Biochemist: Which surface of the target does this nanobody cover?

Structural biologist: It covers the strands near the N terminus of a sequence from the bacterial CRISPR-associated endonuclease Cas1, along with nearby loops. The structures are computed rather than measured, so every effect on binding is a prediction too.

Biochemist: The target sequence is: MIKRIVEVSQAGTFLSVKLGQLVVRRDGQAVGQVPCEDIGVLLVDHTGVTYTHSVLTTLLEHGAAVVICNGQHHPAGMLMPMEGNSVQT

The starting nanobody is: QVQLQESGGGLVQAGDSLRLSCAASGRTDSILSMGWFRQAPGKEREFVAGILLRFGLTHYADFVKGRFTISRDNVKNTVYLQMNSLKPEDTAVYYCAADVPSAGPPYRIYDDYWGQGTQVTVSS

The predicted pose of the binder on its target:
Amino acid sequence: MIKRIVEVSQAGTFLSVKLGQLVVRRDGQAVGQVPCEDIGVLLVDHTGVTYTHSVLTTLLEHGAAVVICNGQHHPAGMLMPMEGNSVQT
Amino acid sequence: QVQLQESGGGLVQAGDSLRLSCAASGRTDSILSMGWFRQAPGKEREFVAGILLRFGLTHYADFVKGRFTISRDNVKNTVYLQMNSLKPEDTAVYYCAADVPSAGPPYRIYDDYWGQGTQVTVSS
């Protein structure tokens, strides 16, 4: 199955996870949500975006990657799922 | 909303070159990336090459490094795959793919769109 790319690029955006959903909040208001299992890549392209630790762990556990861009809007780094099952439980 | 049309496939001899084209039409101004995948009979579809249009950054699968080059024509909304030094192992259906937004601000979701594929056959 081909999973989706979700891009978040506006200052003041806060990401969290609730009931398996990535919840997108701006100015304290939930403006949308996306099932974490449907996400193949989360692209974060603004230094003013914040997120909880659980966003990272939940996405990685579903096999997604997280790409972090710098203030020049270029990819600066990536979080990838642990390879294989060698570190399970 | 976005249509992809591949062309340029065919039958060639080992060592030959071939250039594939993928013309994008429709709402092309929002495409994040374009690329090429291939699928040989009985195998899974595999990544070949991609270009991130925002920055012109290219990325290649290890097996094609040095032999294939992805490029774009800004005027024609077309992406090319130049394939040199072709081998029988390169025989496959080659698919063009694009990542296109299906939702906008305050966040974007990108879905992939695919062409119908073009056959490349490399004989010894």
């Amino acid at each position: 199955m081909i999973k989706r790319i979700v891009e978040v690029s506006q200052a003041g955006t806060f990401l969290s996870v609730k009931l398996g959903q990535l919840v997108v909040r701006r100015d304290g208001q939930a403006v949308g949500q996306v099932p974490c299992e449907d996400i193949g890549v989360l692209l974060v392209d603004h230094t003013g975006v914040t997120y909880t630790h659980s966003v990272l762990t939940t996405l990685l556990e579903h096999g997604a990657a997280v790409v972090i861009c710098n203030g020049q809007h270029h990819p600066a780094g990536m979080l990838m799922p642990m390879e294989g099952n060698s570190v399970q439980t | 909303q976005v249509q992809l049309q591949e062309s340029g496939g065919g039958l060639v001899q080992a060592g030959d070159s071939l250039r594939l084209s993928c013309a994008a039409s429709g709402r092309t101004d929002s495409i994040l990336s374009m690329g090429w995948f291939r699928q040989a009979p009985g195998k899974e579809r595999e990544f070949v090459a991609g270009i991130l249009l925002r920055f012109g950054l290219t990325h290649y699968a290890d097996f094609v490094k040095g032999r294939f080059t992805i490029s774009r024509d800004n005027v024609k909304n077309t992406v090319y795959l130049q394939m040199n030094s072709l081998k029988p192992e390169d025989t496959a259906v080659y698919y063009c793919a694009a990542d296109v937004p299906s939702a906008g601000p305050p966040y974007r979701i990108y879905d992939d769109y695919w062409g119908q594929g073009t056959q490349v056959t490399v004989s010894s």

Numbering runs sequentially along each chain, and the reference is the best design so far. Is the binder's Leu32Ser + Tyr107Val affinity-enhancing, affinity-reducing or affinity-neutral?

Structural biologist: Affinity-reducing, by prediction. In the starting binder, Leu32 of CDR1 rests against the target's Ile5, while Tyr107 of CDR3 covers the target's Val8, Val24 and Gly32. The variant has no reliable placement on Cas1. Both replacements are smaller and probably give up nonpolar contact, but their effects can't be separated.

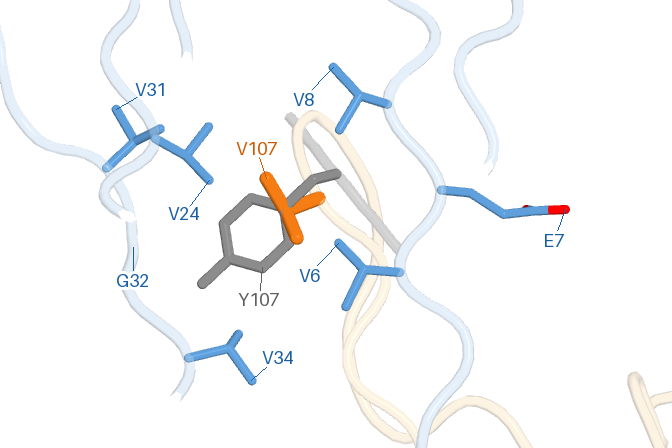
The binder's Tyr107Val, with the old side chain in gray, the new one in orange, and target residues including Val8, Val24 and Gly32 in blue. These views use one predicted model apiece and draw its polar contacts as dashes; some don't hold up in repeat predictions, and the text doesn't count them.

Biochemist: Would you label Phe55Leu + Tyr107Phe a gain, a loss or neutral for binding?

Structural biologist: A predicted loss. The binder's Phe55, in CDR2, lies against the target's His73, His74 and Pro75. Leucine stays hydrophobic but lacks the flat aromatic face, while phenylalanine at 107 keeps the ring and drops only the hydroxyl. The new contacts are uncertain, and this pair alone can't tell us which change matters.

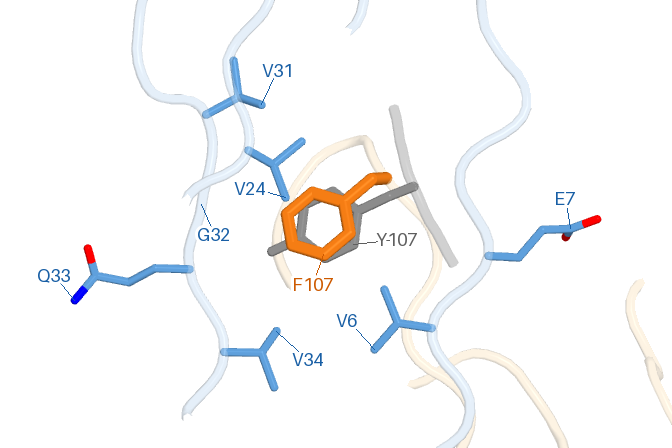
Tyr107Phe in the binder, near the target's Val6, Val24, Gly32 and Val34.

Biochemist: Does the Tyr110His design lose affinity?

Structural biologist: Yes, affinity is predicted to drop. The binder's Tyr110, in CDR3, makes a backbone-to-backbone hydrogen bond with the target's Ile5, leans on Ile5 and Glu7, and hydrogen-bonds to Glu7. Histidine could keep the backbone bond in principle, but its smaller ring may not manage both the packing and the reach to Glu7. That is an inference, since the variant's position is unresolved.

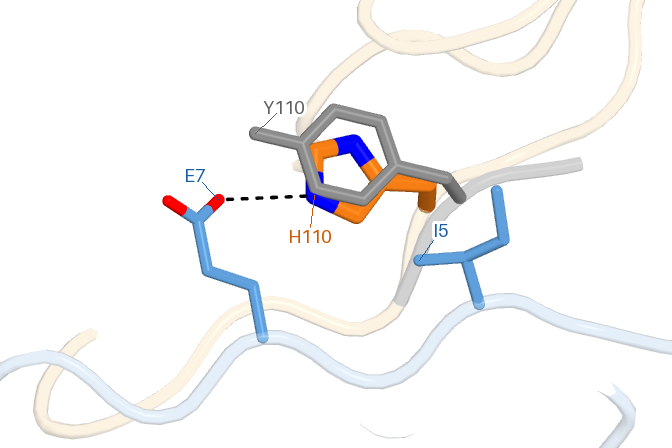
Tyr110His in the binder, beside the target's Ile5 and Glu7.

Biochemist: Does Tyr107Ala + Arg108Lys undermine what the reference does well?

Structural biologist: Yes, it undermines the modelled binding. Alanine removes the ring that covers the target's valines. The binder's Arg108, next along CDR3, lies against the target's Glu7 and pairs with its backbone. Lysine keeps the charge, so the missing ring is the more obvious suspect, but nothing isolates it and no dependable complex emerges.

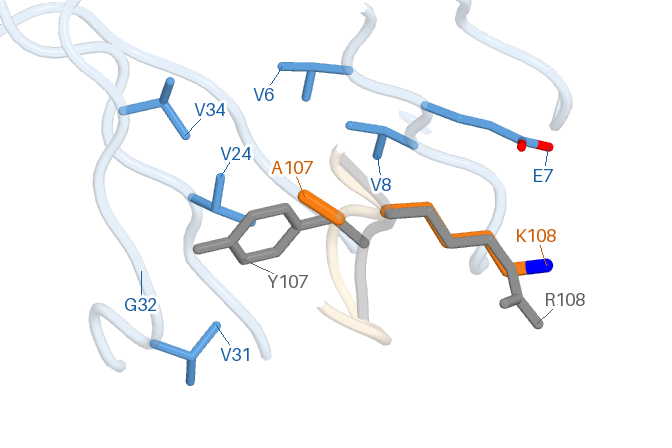
The binder's Tyr107Ala + Arg108Lys, with the target's Glu7, Val8, Val24 and Gly32.

Biochemist: What's the verdict on Tyr107Asn: tighter, looser or the same?

Structural biologist: Looser, as computed, and this time position 107 changes alone. Asparagine is short and polar, a poor substitute for a broad ring over the target's Val8, Val24 and Gly32. Its contacts can't be assigned with confidence, but burying an amide against valines would cost hydrogen bonds to water with little in return.

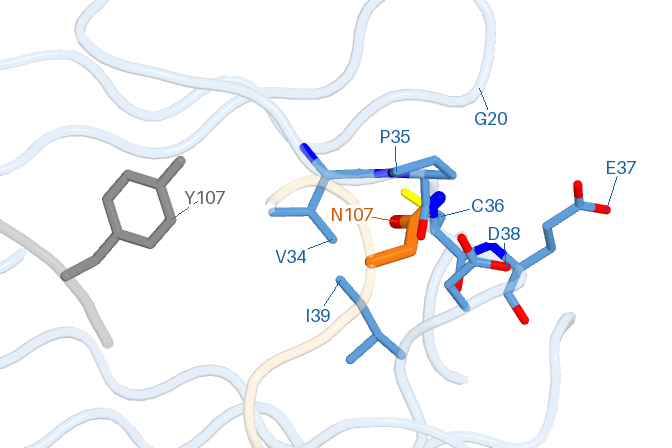
The binder's Tyr107Asn variant laid onto the reference pose, with target residues including Val34, Pro35 and Glu37.

Biochemist: Is Tyr110Arg predicted to strengthen or weaken binding?

Structural biologist: To weaken it. A positive charge near the target's Glu7 sounds attractive, but the prediction offers no trustworthy arrangement in which they pair. Tyrosine supplies both a rigid surface for the target's Ile5 and a hydrogen bond to Glu7. Since histidine also falls short, that combination seems to matter more than charge.

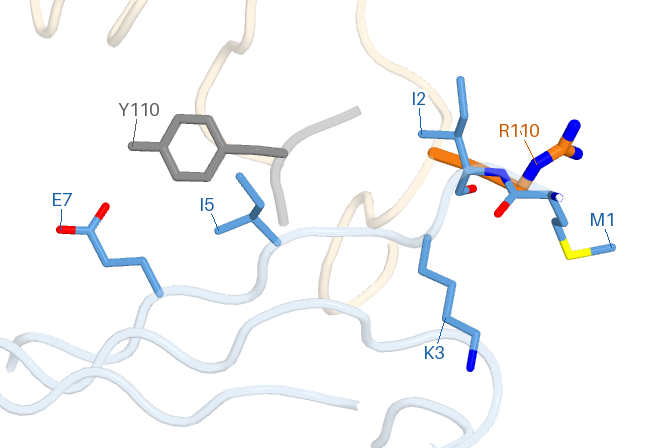
The binder's Tyr110Arg variant laid onto the reference pose, with the target's Lys3, Ile5 and Glu7.

Biochemist: How would you categorise the effect of Pro105His on affinity?

Structural biologist: As affinity-reducing, in the model. The binder's Pro105, in CDR3, only grazes the target's Gln10, and the histidine variant can't be placed securely, so contacts don't explain this. Proline restricts the backbone and may help hold the loop in shape.

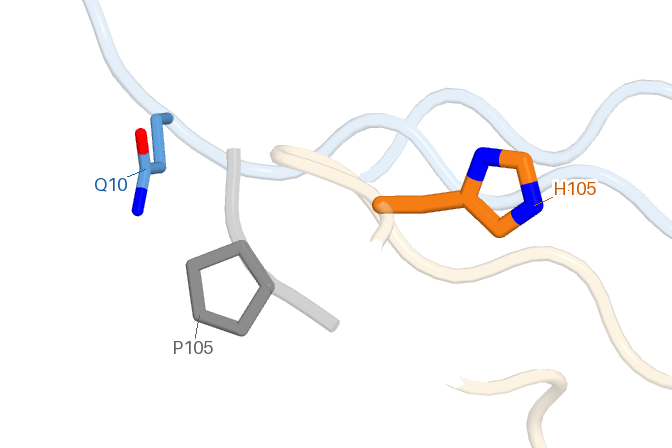
The binder's Pro105His variant laid onto the reference pose, with the target's Gln10.

Biochemist: Gain, loss or neutral for Phe55Thr?

Structural biologist: A loss of predicted binding. Threonine is small and partly polar, and probably can't cover the target's His73, His74 and Pro75 as the phenyl ring does. Where the variant sits is unclear, but the result suggests that this CDR2 side chain matters in its own right.

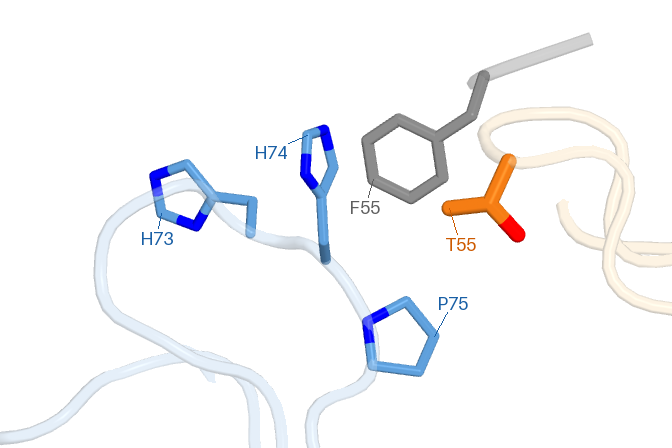
Phe55Thr in the binder, beside the target's His73, His74 and Pro75.

Biochemist: Does Tyr107Phe alone lose affinity?

Structural biologist: No, predicted affinity is about the same, and the starting design remains the reference. Phenylalanine still meets the target's Val24 and Gly32, and touches Val6 and Val34 in place of Val8. The ring appears important and the hydroxyl dispensable. That also points to Phe55Leu, alone or in combination, as the trouble in Phe55Leu + Tyr107Phe.

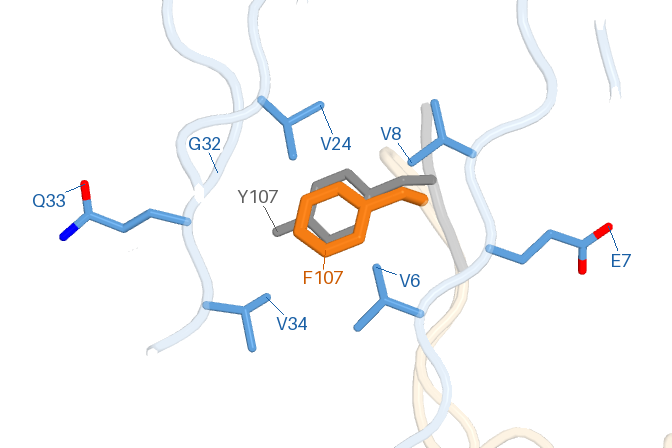
Tyr107Phe in the binder, among the target's Val6, Val8, Val24, Gly32 and Val34.

Biochemist: Does Ser102Val + Asp112Asn undermine the reference?

Structural biologist: No, it builds on it, with better predicted binding, and both CDR3 mutations carry forward in the new reference. The binder's residue 102 just brushes the target's Arg4 before and after, and residue 112 stays against the target's Ile2, so those contacts don't explain the gain. Valine might steady the loop, and a neutral amide might suit a hydrophobic neighbour better than a carboxylate, but neither can take the credit alone.

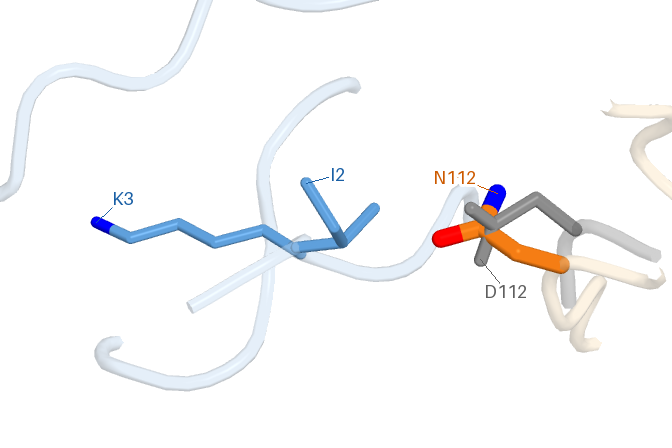
Asp112Asn in the binder, next to the target's Ile2 and Lys3.

Biochemist: Tighter, looser or the same with Ile109Asn?

Structural biologist: Much looser, by prediction. In the reference, the binder's Ile109 presses against the target's Arg4, in the middle of the CDR3 stretch that follows the target's strand. Arginine has a hydrocarbon stem, which isoleucine can cover. A polar amide probably does that poorly, and the variant finds no convincing way to sit on the target.

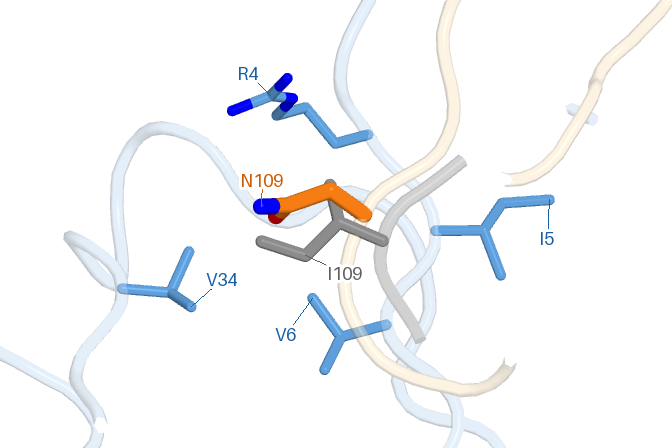
The binder's Ile109Asn variant laid onto the reference pose, with the target's Arg4, Ile5, Val6 and Val34.

Biochemist: Should we expect Asp99Ile to strengthen or weaken binding?

Structural biologist: It is predicted to weaken it. The binder's Asp99, at the base of CDR3, contacts the target's Ile5, so a hydrophobic replacement looks reasonable. Yet the modelled complex becomes unreliable. A bulkier, branched side chain may crowd this spot or disturb the loop.

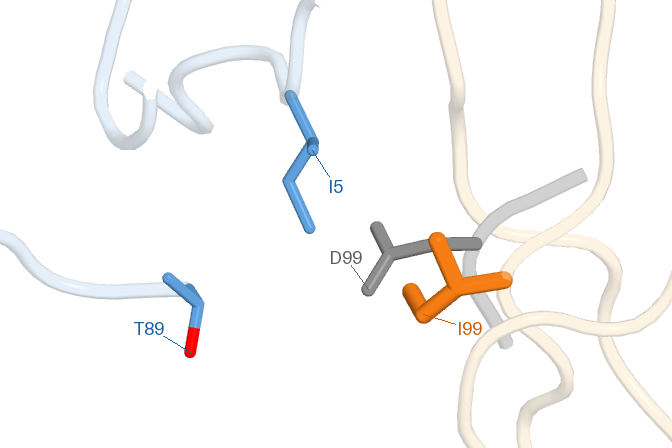
Asp99Ile in the binder, with the target's Ile5 and Thr89.

Biochemist: Is Phe55Leu + Pro106Gly enhancing, reducing or neutral for affinity?

Structural biologist: Reducing, as computed. In the current reference, the binder's Phe55 nestles against the target's Leu43, Cys69 and Pro75, and Pro106 of CDR3 meets the target's Arg26 and Val31. Leucine removes the aromatic face, while glycine removes both proline's contact surface and its stiffness. Either could hurt, and the variant's geometry is too uncertain to say more.

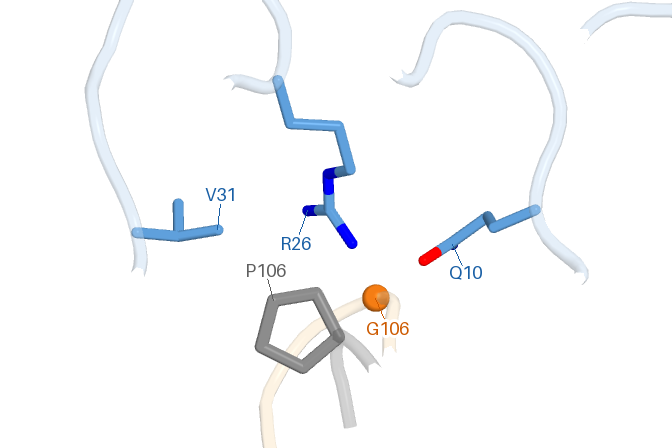
Pro106Gly in the binder, near the target's Gln10, Arg26 and Val31.

Biochemist: Which label does Ile109Asp get: gain, loss or neutral?

Structural biologist: A large predicted loss. You might imagine aspartate forming a salt bridge with the target's Arg4, where isoleucine rests, but no credible bound arrangement appears. Asparagine and aspartate both fare very badly, which suggests that this position needs nonpolar bulk even beside a charged residue.

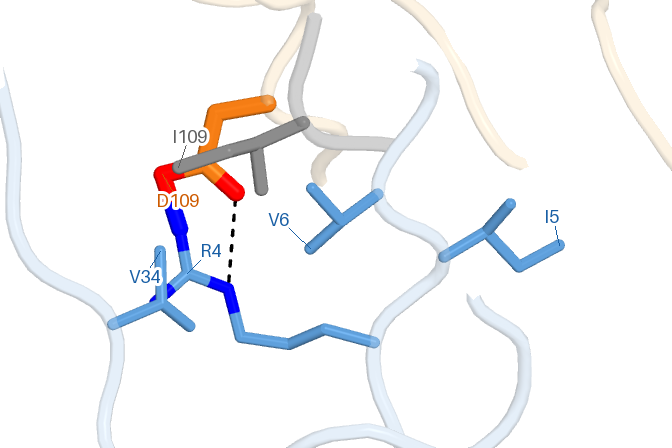
Ile109Asp in the binder, with the target's Arg4, Ile5, Val6 and Val34.

Biochemist: Does Leu32Ile lose affinity for the target?

Structural biologist: No, it gains predicted affinity and becomes the reference. Either side chain at this CDR1 position touches the target's Ile5. The new contacts are elsewhere: the binder's Thr58 hydrogen-bonds to the backbone of the target's Gln88, including through its own backbone, and the binder's Tyr60 pairs backbone to backbone with the target's Ser86. Moving the side-chain branch may adjust the fit while keeping it hydrophobic, though that link is only an inference.

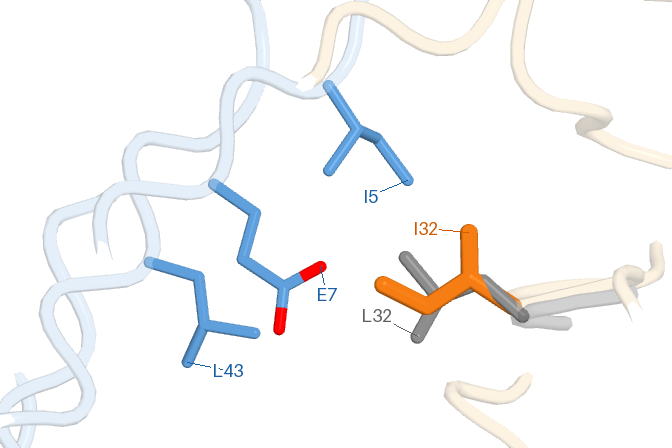
Leu32Ile in the binder, beside the target's Ile5, Glu7 and Leu43.

Biochemist: Does Asp99Ser undermine what this reference does well?

Structural biologist: No, it improves the predicted binding further and is kept. Serine only skims the target's Ile5, where aspartate makes fuller contact, but the binder's Leu57, in CDR2, now reaches the target's Met78. Given the loss with isoleucine at 99, simply removing the charge seems insufficient. A small polar residue may leave room for the surrounding surfaces to settle together.

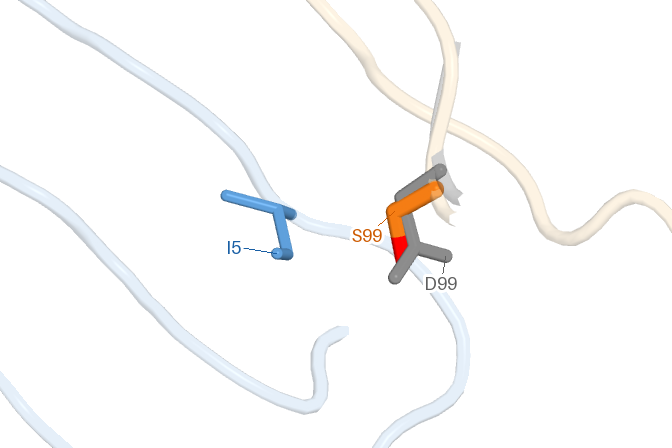
Asp99Ser in the binder, next to the target's Ile5.

Biochemist: Which design is best overall?

Structural biologist: The one carrying Leu32Ile + Asp99Ser + Ser102Val + Asp112Asn. It is predicted to bind far better than the start, although confidence in its modelled interface is only moderate.

Its sequence is: QVQLQESGGGLVQAGDSLRLSCAASGRTDSIISMGWFRQAPGKEREFVAGILLRFGLTHYADFVKGRFTISRDNVKNTVYLQMNSLKPEDTAVYYCAASVPVAGPPYRIYDNYWGQGTQVTVSS

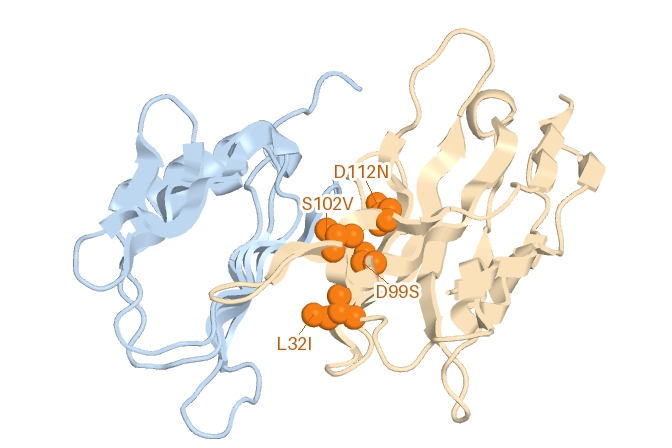
The whole final complex, with the target in pale blue, the binder in pale orange, and side chains that differ from the start as orange spheres.

Biochemist: So what does this target want from a binder?

Structural biologist: The predictions favor a CDR3 that runs along the target's first strand, with the binder's Arg108 and Tyr110 making backbone hydrogen bonds to the target's Glu7 and Ile5, respectively. In the final model, both side chains also engage Glu7, through a salt bridge and a hydrogen bond. The binder's Asp111 forms a salt bridge with the target's Arg4, and its Asn112 hydrogen-bonds to the backbone of the target's Lys3.

Around that core, the binder's Phe37 and Phe47 meet the target's Ile2, and its Leu57 and His59 cover the target's Met78 and Met80. The binder's Asp62 hydrogen-bonds to the backbone of the target's Gly84 but sits near the like-charged Glu83. None of these outer positions is tested by mutation.

For the binder's side chains, the predictions favor an aromatic ring at 107 over the valine patch, hydrophobic isoleucine at 109 and 32, tyrosine at 110, phenylalanine at 55 and a small serine at 99. They support keeping Val102 and Asn112 together, along with proline at 105 and, less certainly, 106. They disfavor giving up the rings at 55 or 107, putting histidine or arginine at 110, and adding branched bulk at 99. Above all, they disfavor a polar or acidic residue at 109, however inviting the target's neighbouring arginine looks.